Mutations in a minibinder against a putative pterin-4-alpha-carbinolamine dehydratase

The target was a putative bacterial pterin-4-alpha-carbinolamine dehydratase.

Target sequence: MSEHALSQPAIHLALKHLPSWQYQNNFIVNSYRFKNFVQAFEFMGRVADYAEQQNHHPDWSNCYNKVDISLTTHELGGVSERDFKLATLIEDLYQQYYLTK

Starting binder sequence: NKIVEKVLKEFLKEAEKKLKKEDPKLLPFSVYSLLDEAEFLKEELRKKYGINDEKELKDFMEEIKEGILDIVKKYYGEKAKKKIKKEMKESGF

Folding the sequences together gives this model.
Amino acid sequence: MSEHALSQPAIHLALKHLPSWQYQNNFIVNSYRFKNFVQAFEFMGRVADYAEQQNHHPDWSNCYNKVDISLTTHELGGVSERDFKLATLIEDLYQQYYLTK
Amino acid sequence: NKIVEKVLKEFLKEAEKKLKKEDPKLLPFSVYSLLDEAEFLKEELRKKYGINDEKELKDFMEEIKEGILDIVKKYYGEKAKKKIKKEMKESGF
Repeated sequence: MSEHALSQPAIHLALKHLPSWQYQNNFIVNSYRFKNFVQAFEFMGRVADYAEQQNHHPDWSNCYNKVDISLTTHELGGVSERDFKLATLIEDLYQQYYLTK
Repeated sequence: NKIVEKVLKEFLKEAEKKLKKEDPKLLPFSVYSLLDEAEFLKEELRKKYGINDEKELKDFMEEIKEGILDIVKKYYGEKAKKKIKKEMKESGF
């Protein structure tokens, strides 16, 4: 079986599992805000561990307490199951350790 | 049709290998990817093997969906099967 980028119906269905994430310009994207820069940087370090474990890495940026994350599968020319799997791990990490009331 | 049966059997064999090792939280994404792969295979049956009977191609897709649901039930239980089945219906694939 050859891996392919996901179809639009598959992307829409998958996004129901990640309501804070959006599909934009051939990426799935989210932004996270933290108490301060140290928390944002720590979060990025934890995401980096998942990215290495999954051999799949985000396009991202950080500005003070904000981390912007974009995921796509460049070699497939679009979003794949790998992007949704990494996004799920990222979301769980945020919810478990960093979610503020 | 022997070719359709062979393709179906091989697809479900590979699908089982993929799905049985999945983290349950990530299972839906693997299922959606497999459904896309099955649509690709349906088009190959049409183009490469000249299978143009729309009822036969529809039956192929239904057997794929049932096979995936059976695999999900086997490794993840009835609740997981029911949830995935509902999602399949809502997507229109």

All structures and effects on binding described here were predicted by computer rather than measured in a laboratory.

Variant 1. The mutation E37S, in the binder's second helix, was predicted to be helpful. The glutamate had rested against target M1, whereas the serine only grazed target S2 and H4. A small, neutral side chain may have been easier to accommodate beside the target's N-terminal loop in this design, although such light contacts did not establish a cause. This variant became the running best.

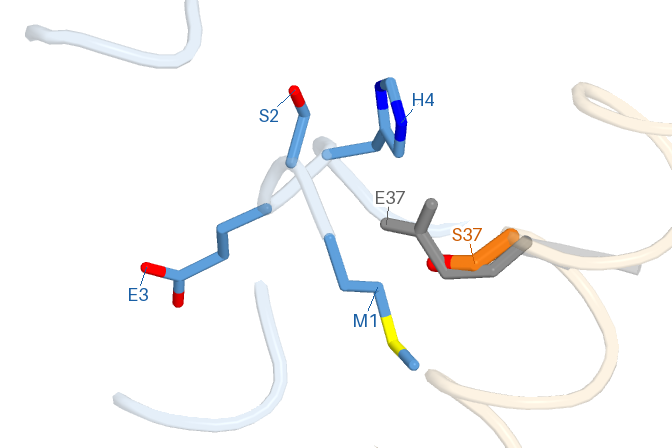
E37S is shown with the old side chain in gray, the new one in orange, and target M1, S2, E3 and H4 in blue. Only one of the repeated predictions is pictured each time, with dashes for its possible hydrogen bonds; the description keeps to bonds found in a majority of the models.

Variant 2. E22Y in a binder loop, with Y32L and L34M in helix 2, was predicted to be harmful. Position 22 traded a salt bridge with target K85 for a hydrogen bond to target E81. Leucine at 32 still touched target L13 and A14 but lost the tyrosine's packing and hydrogen bond with H17, while position 34 stayed against target M1. Either polar loss could have contributed, as could that of the hydrogen bond from binder S30 to target K85. None of the mutations was kept.

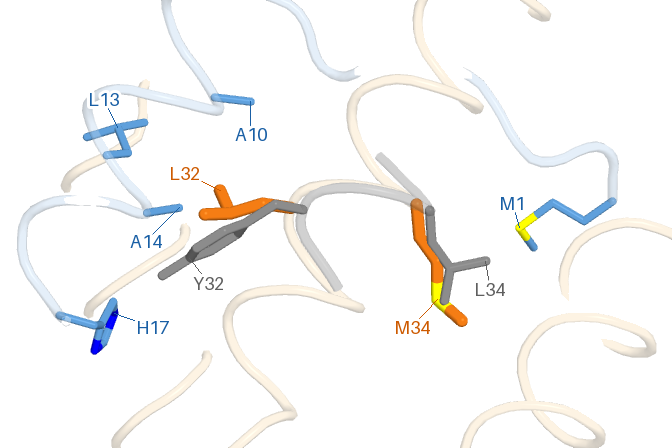
Y32L and L34M are shown with target M1, A10, L13, A14 and H17.

Variant 3. Pairing E14N in helix 1 with L26A in helix 2 was predicted to be damaging. Asparagine at 14 remained against target M1, but alanine at 26 reached only target K85, where leucine had also covered T88. Binder Y32 lost its packing with target H17 as well. Reduced packing was a plausible cause, and the running best stood.

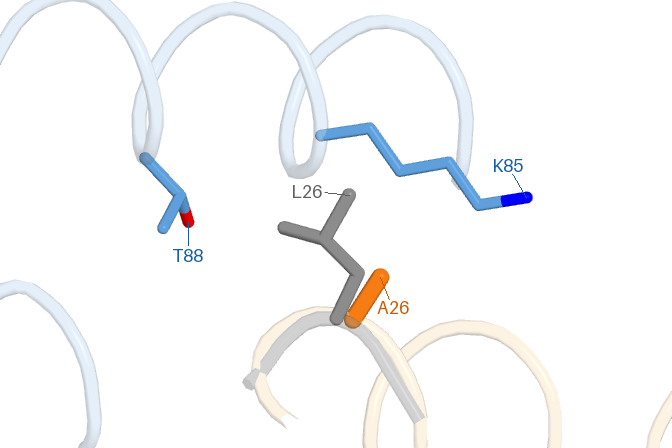
L26A is shown with target K85 and T88.

Variant 4. E14Y in helix 1, with P28K and F29Y in helix 2, was predicted to be advantageous. Positions 14 and 28 kept their respective target partners, M1 and H17. Tyrosine at 29 preserved the ring's contacts with target A14, H17, F84 and K85, and added packing and a hydrogen bond with T88. Binder L26 and D36 newly reached target L89 and A10, respectively, though other contacts lapsed, including the hydrogen bond from binder E87 to target H17. The added hydroxyl or the removal of a helical proline might have helped, but neither was tested alone. All three mutations entered the running best.

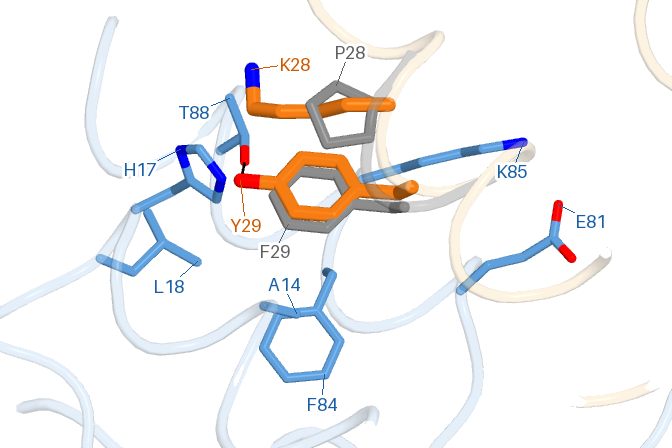
F29Y and P28K are shown with target A14, H17, F84, K85 and T88 and their neighbors.

Variant 5. K28I and S37E, both in helix 2, were predicted to be harmless, leaving binding about the same. Isoleucine lay against target H17 as lysine had, suggesting that this contact needed no positive charge. The restored glutamate at 37 packed against and hydrogen-bonded to target H4, which the serine had only brushed, so its cost apparently depended on the surroundings. The running best kept K28 and S37.

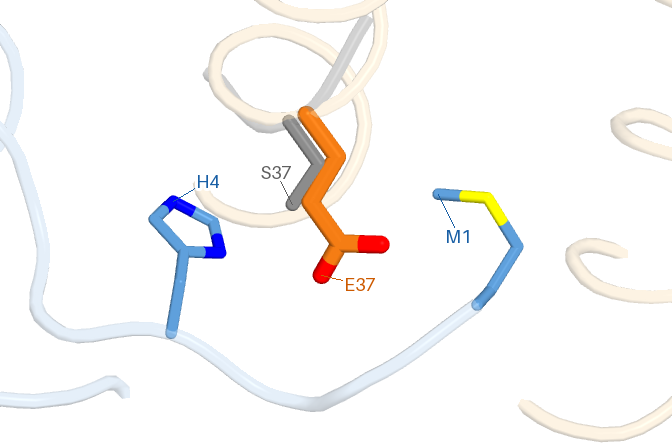
S37E is shown with target M1 and H4.

Variant 6. Together, F11L in helix 1 and F40M in helix 2 were predicted to be helpful. Leucine maintained the contact with target M1. Methionine settled against target H4, where the phenylalanine had made no consistent contact in the running best, and binder D36 also gained packing with H4. A flexible side chain may have fitted the target's loop more readily than a rigid ring, although the two mutations were not separated. Both were carried forward.

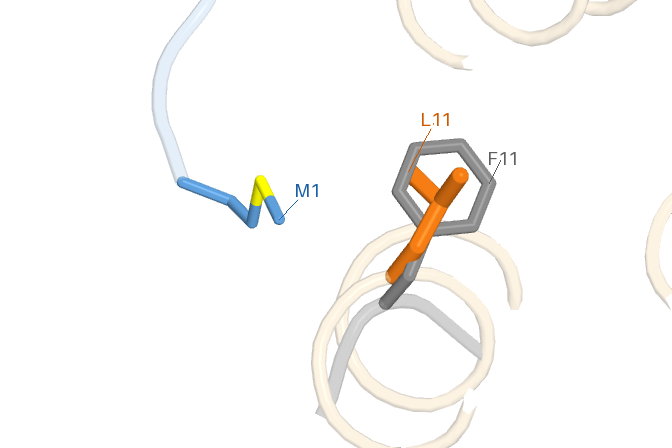
F11L is shown with target M1.

Variant 7. L26F with S37E, both in helix 2, was predicted to be harmful. Phenylalanine met the same target residues as leucine, K85, T88 and L89, but binder Y29 lost its packing with target H17 and K85, perhaps because the larger ring crowded it. At 37, a hydrogen bond to target H4 gave way to contact with M1. The running best was unchanged.

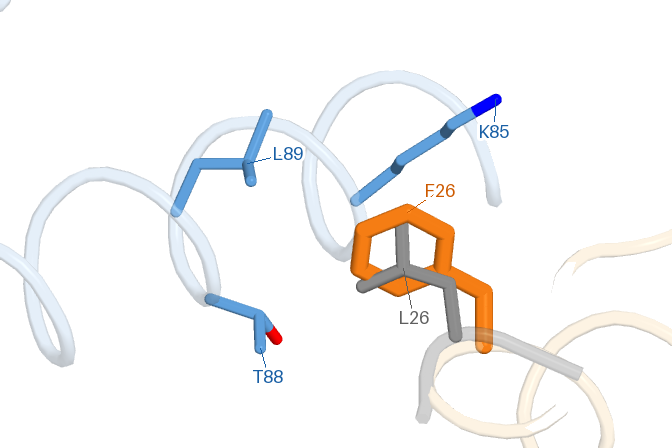
L26F is shown with target K85, T88 and L89.

Variant 8. On its own, Y32A in helix 2 was predicted to be severely damaging. The tyrosine had covered target L13, A14 and H17 and hydrogen-bonded to H17, whereas alanine touched only A10 and L13. The binder shifted, and its L11 and Y14 lost contacts with the target's N-terminal loop. This suggested that the large ring and its hydroxyl helped hold the whole binder in position. Y32 was retained.

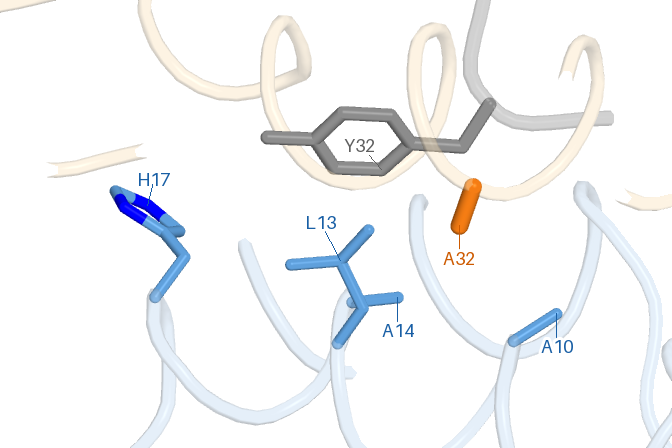
Y32A is shown with target A10, L13, A14 and H17.

Variant 9. L41Y, farther along helix 2, was predicted to be tolerated, with no clear gain or loss. Either side chain rested on target M1. Binder E10 also came into contact with that methionine, while binder D36 lost packing with target H4 and S7. There seemed to be room for a ring near the end of the target chain, but the running best kept the leucine.

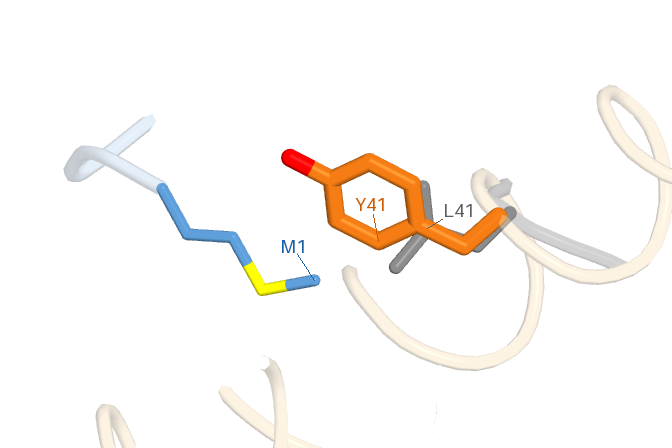
L41Y is shown with target M1.

Variant 10. The combination of Y14H in helix 1 with K25F and S30N in helix 2 was predicted to be very harmful. The binder could not be placed reliably, so its new contacts were unknown. In the running best, Y14 had touched target M1 and S2 and hydrogen-bonded to the E3 backbone. Binder K25 had formed a salt bridge with target D92, which phenylalanine could not supply, and binder S30 had hydrogen-bonded to target E81 and K85. Disturbing these together may have been too much, and the variant was dropped.

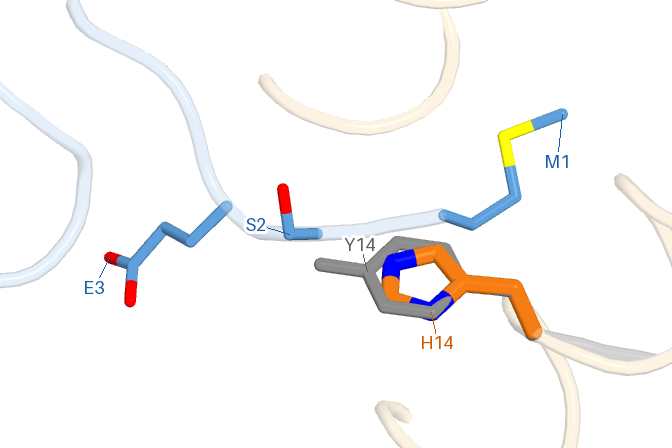
Y14H is shown with target M1, S2 and E3, with the variant overlaid on the earlier design's pose.

Variant 11. The single helix 2 mutation L26E was predicted to be highly damaging. Leucine had spanned target K85, T88 and L89, but glutamate touched only K85 and formed no salt bridge with it. Binder E22 and Y29 also lost their packing against that lysine. The likely problem was a carboxylate, which is costly to remove from water, on a patch suited to nonpolar packing. L26 stayed.

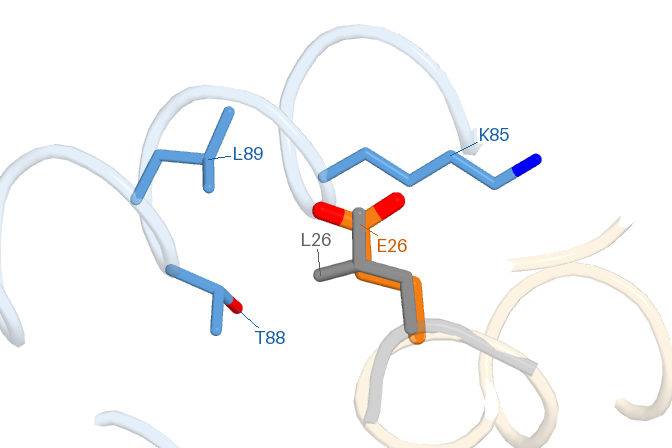
L26E is shown with target K85, T88 and L89.

Variant 12. Y14E in helix 1, with L26T and Y29F in helix 2, was predicted to be harmless overall. Position 14 gave up target S2 and E3 but stayed on M1 and hydrogen-bonded to its backbone. Threonine at 26 kept target K85 and T88 without L89, and phenylalanine at 29 lost its contacts with T88. New packing by binder D36 on target L6 and binder E87 on target H17 may have compensated. Neither tyrosine appeared indispensable, but without a gain the running best stood.

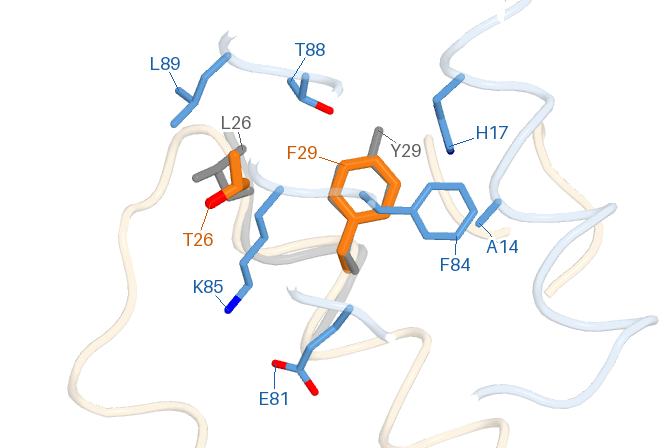
Y29F and L26T are shown with target A14, H17, E81, F84, K85, T88 and L89.

Variant 13. L26F in helix 2 and E87D in helix 4 were predicted to be harmful as a pair. Phenylalanine again preserved the contacts with target K85, T88 and L89, and position 87 only skimmed the target before and after. Binder Y14 lost its hold on target S2 and E3, a change the local contacts did not explain. Taken with variant 7, this cast suspicion on a ring at 26 without isolating it. Neither mutation was adopted.

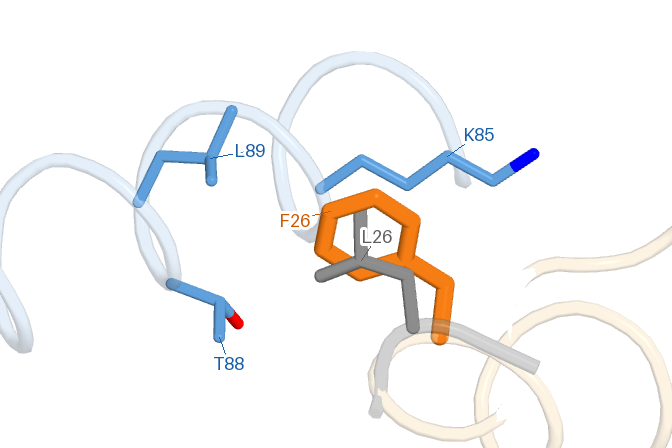
L26F is shown beside target K85, T88 and L89.

Variant 14. E10L and K18Y in helix 1, with Y32S in helix 2, were predicted to be severely damaging. No dependable model of the complex emerged. Binder E10 had only brushed target M1, but K18 had formed a salt bridge with target E81, and Y32 had covered target L13, A14 and H17. Given variant 8, shrinking residue 32 was a likely contributor, possibly compounded by the lost charge at 18. The running best remained.

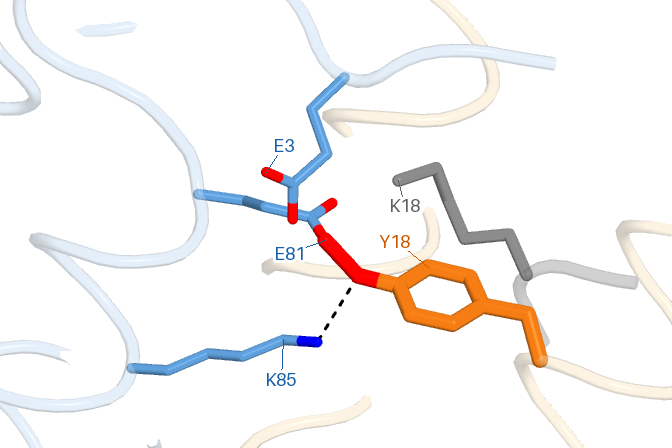
K18Y is shown with target E3, E81 and K85.

Variant 15. Three helix 2 mutations, K25D, L26R and S33N, were predicted to be very harmful. The binder's placement was uncertain, leaving only the old contacts as a guide. Aspartate at 25 would put a negative charge where lysine had paired with target D92, and arginine at 26 would bring charge to the leucine's packing site. Asparagine at 33 might have disturbed the serine's hydrogen bond to target E81. All were discarded.

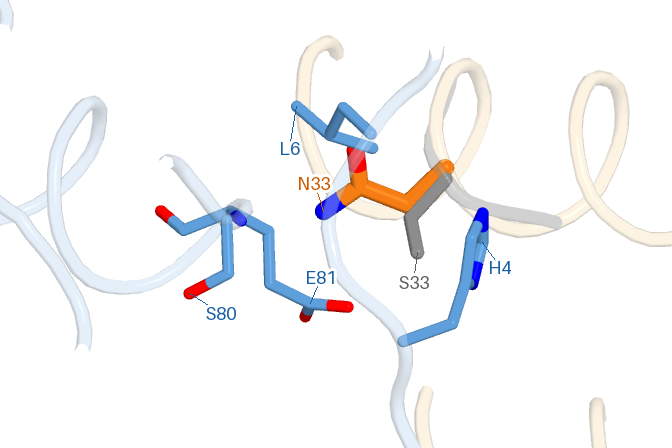
S33N is shown with target H4, L6, S80 and E81, with the variant overlaid on the earlier design's pose.

Variant 16. Y76F in helix 3 and A80S in helix 4 were predicted to be tolerated, with little change in binding. Neither position engaged the target consistently before or after mutation, which probably explained the indifference, even though binder E22 and Y29 lost some packing. The mutations were not carried forward.

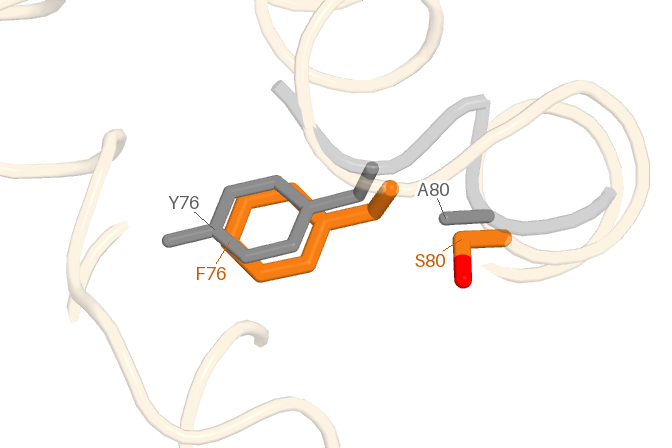
Y76F and A80S are shown, with no target residue near enough to draw.

Variant 17. Y29F and S30K in helix 2, with F93M at the binder's C-terminus, were predicted to be damaging. Position 29 lost target T88 and H17, and position 93 let go of target L13. At 30, hydrogen bonds to target E81 and K85 were replaced by a positive charge close to K85. Because Y29F had been tolerated within variant 12, this repulsion or the lost L13 contact seemed the likelier cause. The running best was kept.

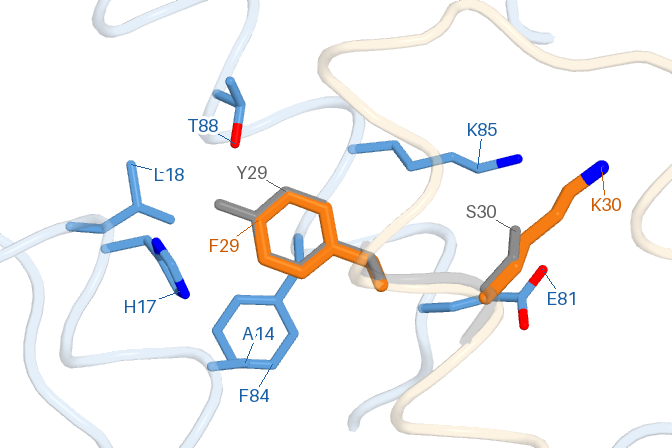
Y29F and S30K are shown with target A14, H17, L18, E81, F84, K85 and T88.

Variant 18. Y14K, Y32M and S91L, in helices 1, 2 and 4, were predicted to be highly damaging. Lysine at 14 had no lasting contact with the target's N-terminal loop. Methionine at 32 lay against target L6, A10 and A14, abandoning L13 and H17, while position 91 stayed on target L13. A new hydrogen bond from binder K28 to target H17 apparently could not make up for the missing tyrosines. The variant was set aside.

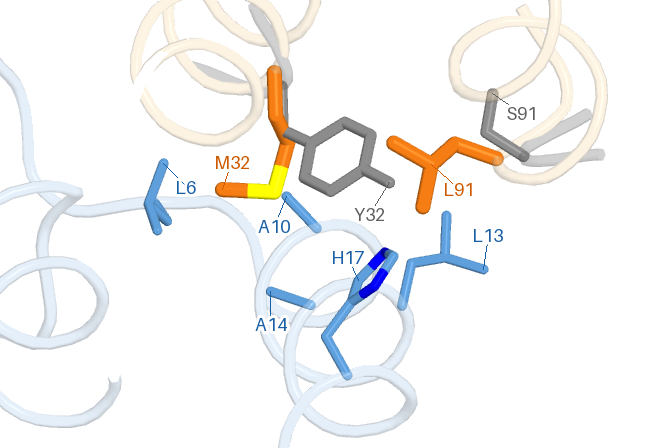
Y32M and S91L are shown with target L6, A10, L13, A14 and H17.

The best design overall was variant 6, which carried F11L, E14Y, P28K, F29Y, E37S and F40M. Together these mutations were predicted to be highly advantageous relative to the start, and the interface was modelled with confidence.

Final binder sequence: NKIVEKVLKELLKYAEKKLKKEDPKLLKYSVYSLLDSAEMLKEELRKKYGINDEKELKDFMEEIKEGILDIVKKYYGEKAKKKIKKEMKESGF

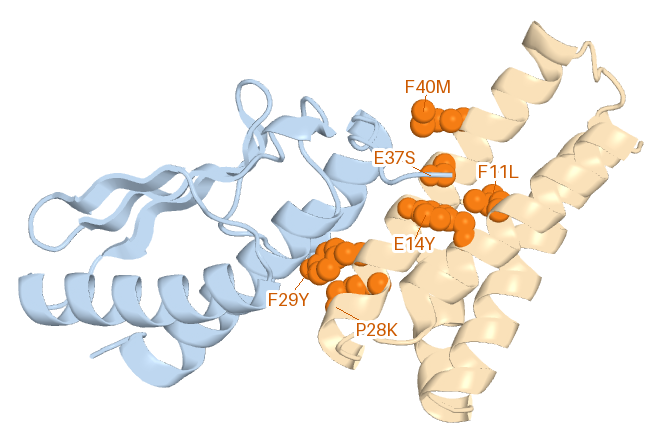
The whole final complex is shown with the target in pale blue, the binder in pale orange, and side chains that differ from the start as orange spheres.

The predictions favored an interface carried by binder helix 2, with the clearest evidence at positions 32 and 26. Position 32 called for tyrosine, lying across target L13, A14 and H17 and hydrogen-bonding to H17; every variant that replaced it fared worse. Position 26 suited a medium-sized, uncharged side chain against target K85, T88 and L89. Leucine served there and threonine was tolerated in one combination, whereas variants with alanine, phenylalanine or especially a charged residue fell behind. Between them, binder position 29 supplied an aromatic ring, either tyrosine or phenylalanine, against target A14, F84 and K85.

Around this center, the favored design matched the target's polar groups, though these pairings were not tested singly. Binder K18, E22 and K25 formed salt bridges with target E81, K85 and D92, respectively. The small serines at binder 30 and 33 hydrogen-bonded to target E81, and binder D36 did so with target H4 and S7. The target's N-terminal loop accepted more variety, with binder L11, Y14, S37 and M40 the favored set. Above all, the predictions argued against removing the tyrosine at 32, putting charge at 26, or placing like charges opposite the target's charged residues.